The surface this binder covered on Nocardioides CheW, a chemotaxis protein, was made mostly of strands, with loops and a little helix around the edges. It offered aliphatic side chains, some polar ones and exposed backbone.

Target sequence: MSQYCTFALDGHVFGVPVSSVQEVLRSQDLTVVPLAPDEIAGLLNLRGQIVTMLELRARLGLPPREPDAPSVNVVVKSPDGSAVSLVVDEIGDVLAPSRDAFEAPPDTVPASIRSLVTRVCKLDTHLMLLLDTERAVTSEGMS

Starting three-helix minibinder: SALWEIVNIFKAAQKYAQKGDMKKHYEFLLKEIRQMKKQYANDPKIMKHLNAIEKMLEEELKKFDQ

Every structure and outcome here came from a prediction model, and none was measured in a lab. All mutations were in the binder, each variant being made from the best design so far, the incumbent.

F10->Y changed a helix 1 ring that lay against target L43, I50 and T52. The predicted effect on binding was strongly unfavorable. No reliable pose emerged, perhaps because the added hydroxyl had neither room nor a partner in that greasy patch.

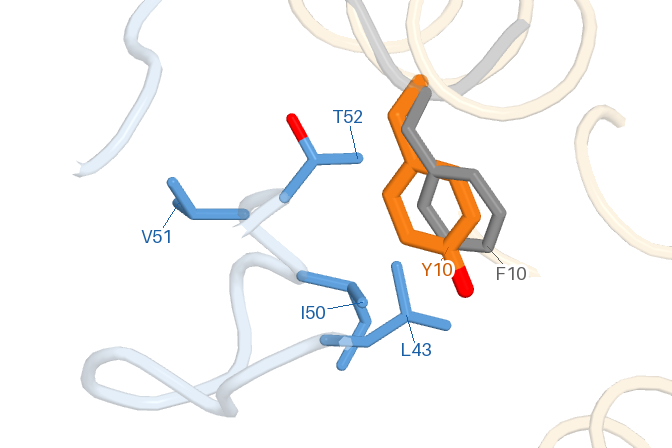
F10->Y overlaid on the incumbent's pose near target L43, I50 and T52, with the old side chain gray, the new one orange and target residues blue. Only one of the repeated predictions is pictured each time, with dashes for its possible hydrogen bonds; some don't hold up in repeat predictions, and the text doesn't count them.

K11->I replaced a lysine that rested on target S82 and V84 and hydrogen-bonded to the backbone of V137. Against the incumbent, its modelled binding was judged far worse. The binder could not be placed with confidence, plausibly because isoleucine lacks both the reach and the amine for that bond.

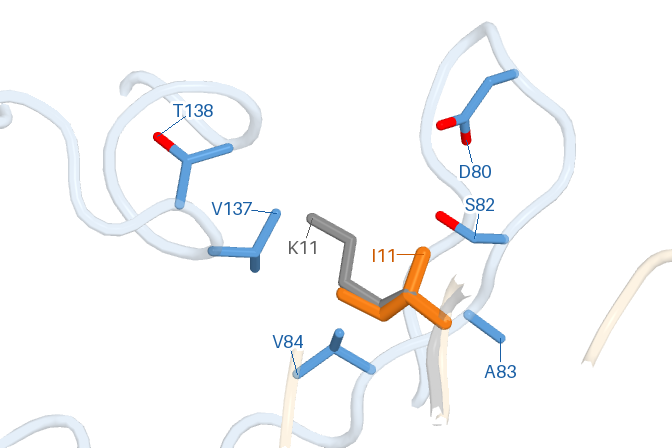
K11->I overlaid on the incumbent's pose near target S82, V84 and V137.

E60->R reversed the charge of a helix 3 residue that only grazed target N45. According to the model, it likely weakened binding greatly. No dependable complex formed, and so faint a contact did not explain why.

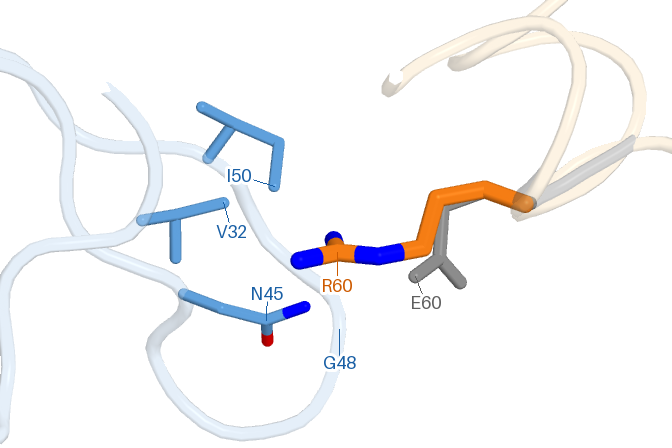
E60->R overlaid on the incumbent's pose near target N45.

F10->W + Y26->R + E60->A revisited positions 10 and 60 and removed a helix 2 tyrosine that touched target I50 and bonded to the G48 backbone. This variant was expected to bind far less well than the incumbent. Its pose was uncertain; tryptophan may have crowded the patch, but no mutation could be singled out.

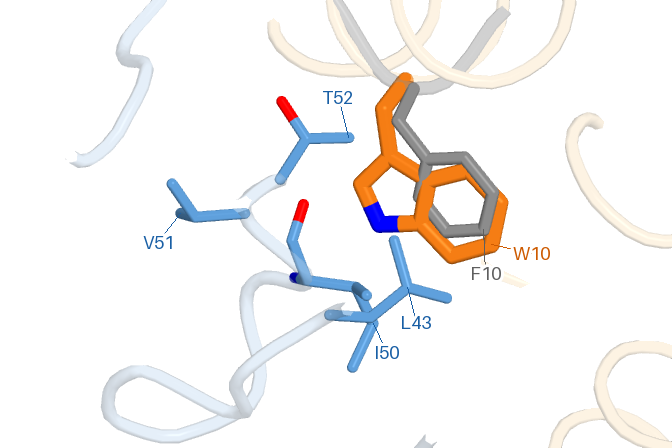
F10->W overlaid on the incumbent's pose near target L43, I50 and T52.

Next came Q14->H + Q18->N + N51->D. Binder Q14 had touched target Q49, S82 and A83, bonding to Q49 and the A83 backbone. Q18 had bonded to the target's G81 backbone, and N51 had no lasting contact. Predicted binding went up, making this the incumbent. H14 gave up the Q49 bond but added packing on target V51 and a bond to the I50 backbone, while N18 kept the G81 bond. A ring bridging the I50 and A83 backbones was an appealing explanation, though the three mutations shared the credit.

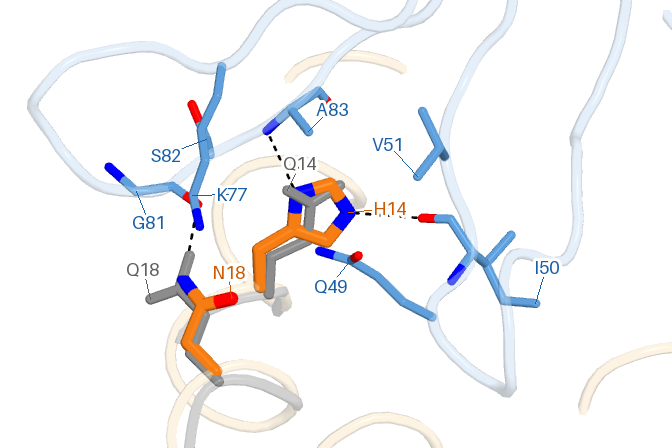
Q14->H and Q18->N near target Q49, I50, V51, G81 and A83.

W4->F shrank a helix 1 residue that bonded to target E39 and lay against L54, R59, V137, T138 and S139. There was reason to expect much weaker binding. Phenylalanine reached only target T138, S139 and M142, and binder K11 lost its V137 bond. The broad indole was probably needed to span this site.

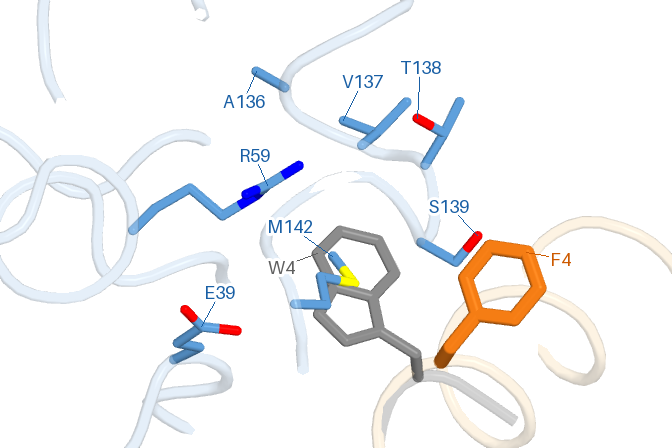
W4->F near target E39, R59, V137, T138 and S139.

V7->I + F10->R + Y26->S altered the valine on target I40 and T52, along with both aromatics touching I50. The predicted effect was severely unfavorable. No trustworthy pose resulted. Burying a charge at position 10 was a reasonable suspect, but was not tested alone.

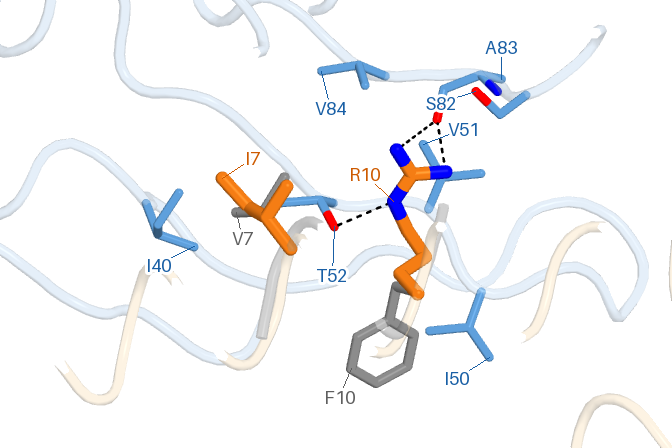
F10->R and V7->I near target I40, I50 and T52.

H49->N swapped a helix 3 histidine that sat on target L35 and A36. Modelled binding was judged about equal, so the incumbent stayed. Asparagine kept both contacts and bonded to the A36 backbone. At a loop edge, such a bond may merely replace one to water.

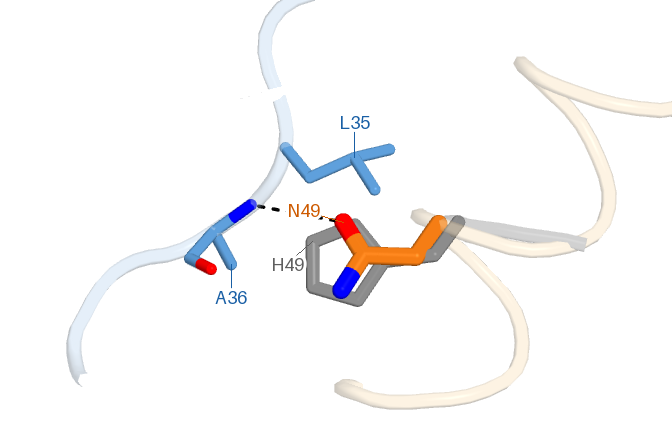
H49->N near target L35 and A36.

A13->G trimmed a helix 1 residue with no stable target contact. The model suggested that it enhanced binding, and it was carried forward. Glycine touched nothing on the target either, while binder H25 lost target Q49 and binder I53 lost target L35. The contacts did not account for the gain.

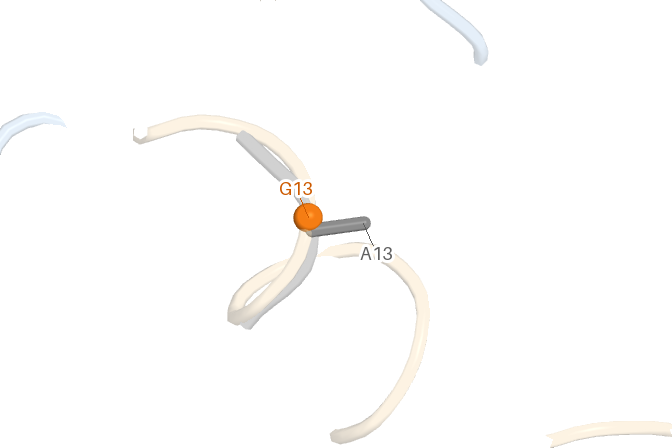
A13->G, with no target residue close enough to draw.

E60->P returned to the glutamate that brushed target N45. The variant was expected to fall short of the incumbent in binding. Proline made no persistent contact, although binder I53 and M56 picked up target L35 and L43, respectively. It may have distorted helix 3, but arginine's earlier result suggested that the glutamate itself also mattered.

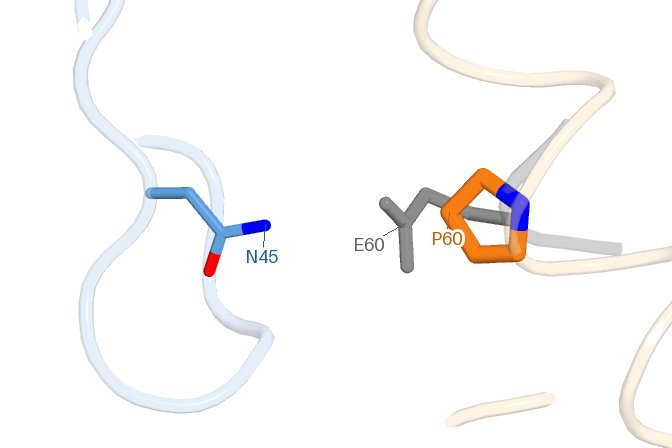
E60->P near target N45.

L29->S removed a helix 2 leucine that leaned on target I50. Predicted binding moved upward, and this became the incumbent. Serine had no consistent target contact and binder W4 lost its E39 bond, but binder L3, H25 and I53 gained target I40, Q49 and L35, respectively. Less bulk may have let the helices settle onto the surface.

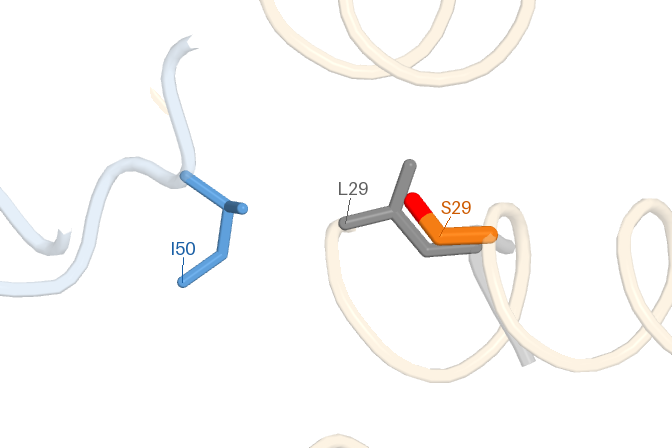
L29->S near target I50.

K11->I was then tried in this background, where the lysine still touched target S82 and V84 and bonded to the V137 backbone. The prediction was for much weaker binding. Again no credible pose appeared, reinforcing the inference that this site needed a long hydrogen-bond donor.

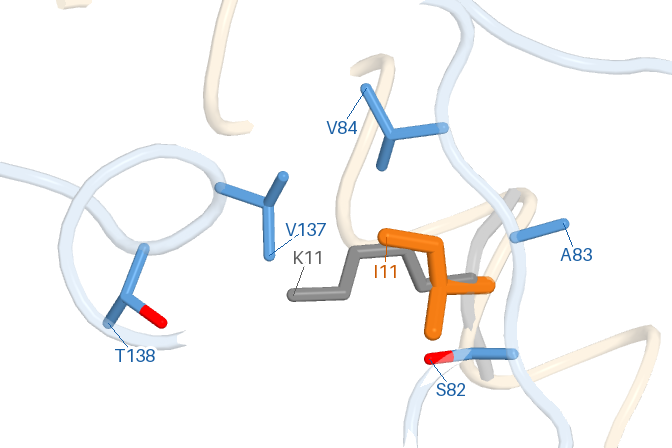
K11->I overlaid on the incumbent's pose near target S82, V84 and V137.

L3->K + I6->N + Y26->F changed a leucine on target E39 and I40, an isoleucine skimming T52, and the tyrosine on G48 and I50. The computed effect on binding was heavily unfavorable. The pose was unresolved, leaving the lost hydroxyl and the two polar replacements on helix 1 all as possible causes.

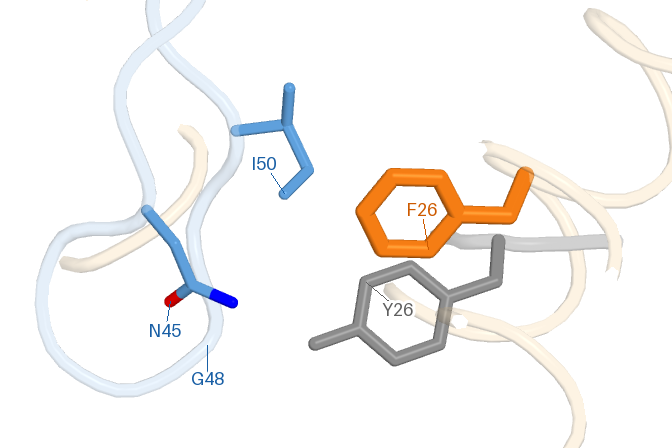
Y26->F overlaid on the incumbent's pose near target G48 and I50.

M56->F put a ring where a helix 3 methionine met target V32, V33 and I50. Predicted binding was judged equivalent, and methionine was retained. Phenylalanine touched the same residues, so either hydrophobic shape seemed to serve.

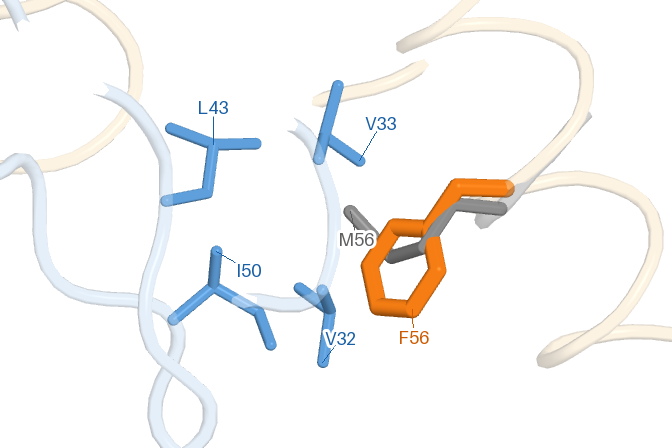
M56->F near target V32, V33 and I50.

H14->D replaced the histidine that covered target Q49, V51, S82 and A83 and bonded to the I50 and A83 backbones. By the model's account, it likely diminished binding. Aspartate bonded to target Q49 and the A83 backbone, but packed only on S82 and lost the I50 bond. It was probably too short to bridge the site, which supported a role for H14 in the earlier gain.

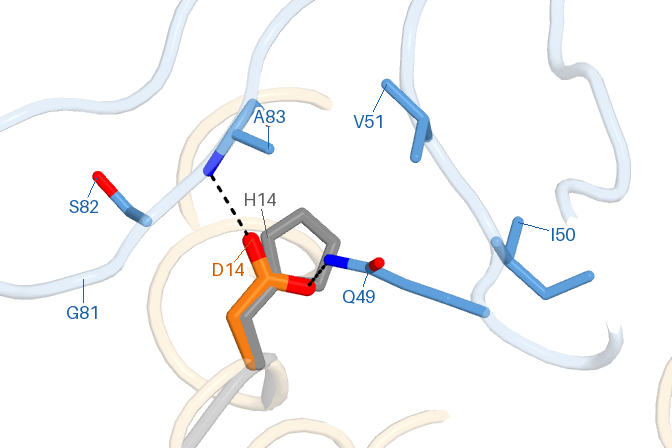
H14->D near target Q49, I50, V51, S82 and A83.

V7->F enlarged the valine on target I40 and T52. The variant was expected to bind less well than the incumbent. The ring additionally reached target V84 and V137, but binder F10 lost T52 and binder K11 lost V84. It apparently gained its contacts by displacing its neighbors.

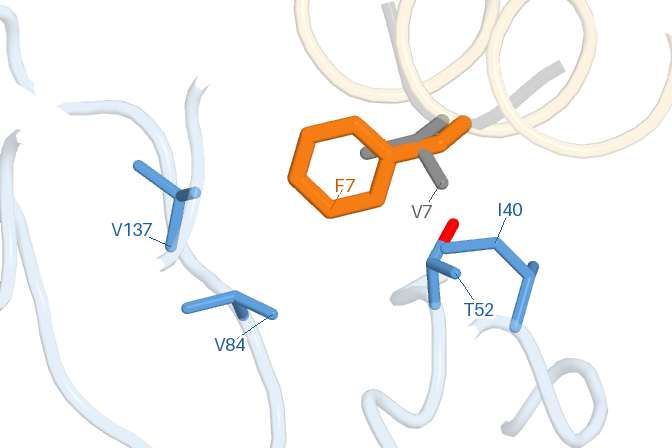
V7->F near target I40, T52, V84 and V137.

V7->Y + K11->L + H14->M changed that valine, the lysine bonded to target V137 and the histidine bonded to I50 and A83. Predicted binding dropped steeply. No convincing pose was found, consistent with crowding at position 7 and lost backbone bonds, though their shares could not be separated.

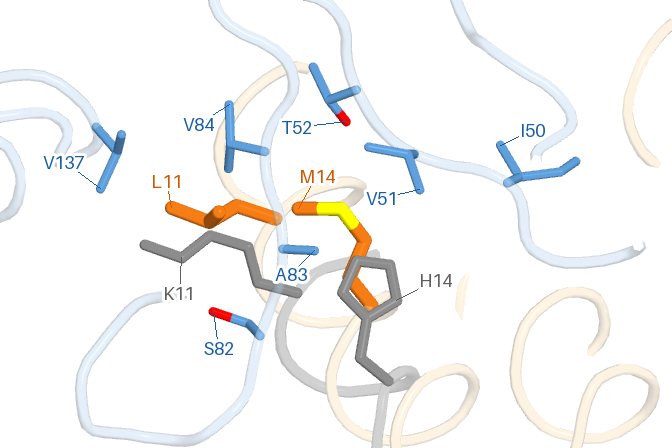
H14->M and K11->L near target I50, V51, A83, V84 and V137.

Y26->K replaced the tyrosine that lay on target G48 and I50 and bonded to the G48 backbone. Binding was expected to be about as strong as before, and the incumbent stood. Lysine kept the packing without that bond, while binder M22 gained target Q49 and binder E60 bonded to target N45. Its long aliphatic stem probably stood in for the ring.

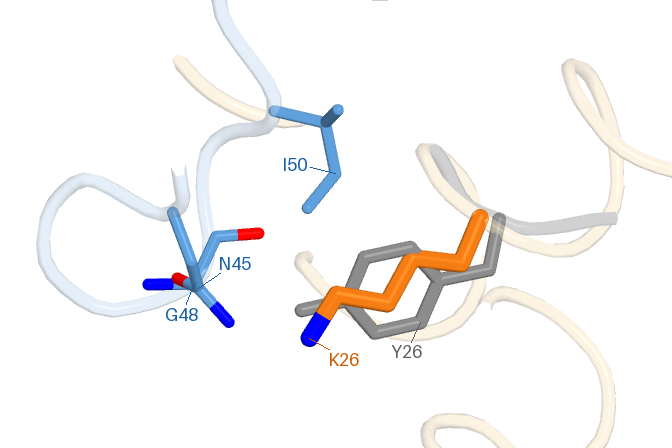
Y26->K near target N45, G48 and I50.

The best design thus carried A13->G + Q14->H + Q18->N + L29->S + N51->D. It had a confidently modelled interface and was predicted to bind far better than the start.

Final sequence: SALWEIVNIFKAGHKYANKGDMKKHYEFSLKEIRQMKKQYANDPKIMKHLDAIEKMLEEELKKFDQ

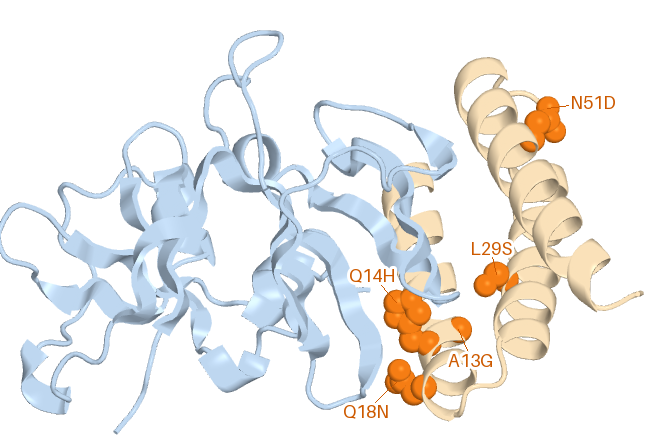
The final complex, target pale blue and binder pale orange, with side chains that differ from the start as orange spheres.

Overall, the predictions favored an interface carried by one face of binder helix 1. Its hydrophobic part wanted tryptophan at 4 across target L54, R59 and V137, a compact valine at 7 on I40 and T52, and phenylalanine at 10 on L43, I50 and T52. Its polar part addressed the target's backbone, with lysine at 11 for V137, histidine at 14 for I50 and A83, and an amide at 18 for G81.

Elsewhere on the binder, the model accepted tyrosine or lysine at 26, histidine or asparagine at 49, and methionine or phenylalanine at 56. It preferred the smaller residues at 13 and 29 and, for unclear reasons, glutamate at 60. The changes to avoid were a smaller ring at 4, aromatic bulk at 7, a hydroxyl at 10, an aliphatic residue at 11, aspartate at 14, and arginine or proline at 60.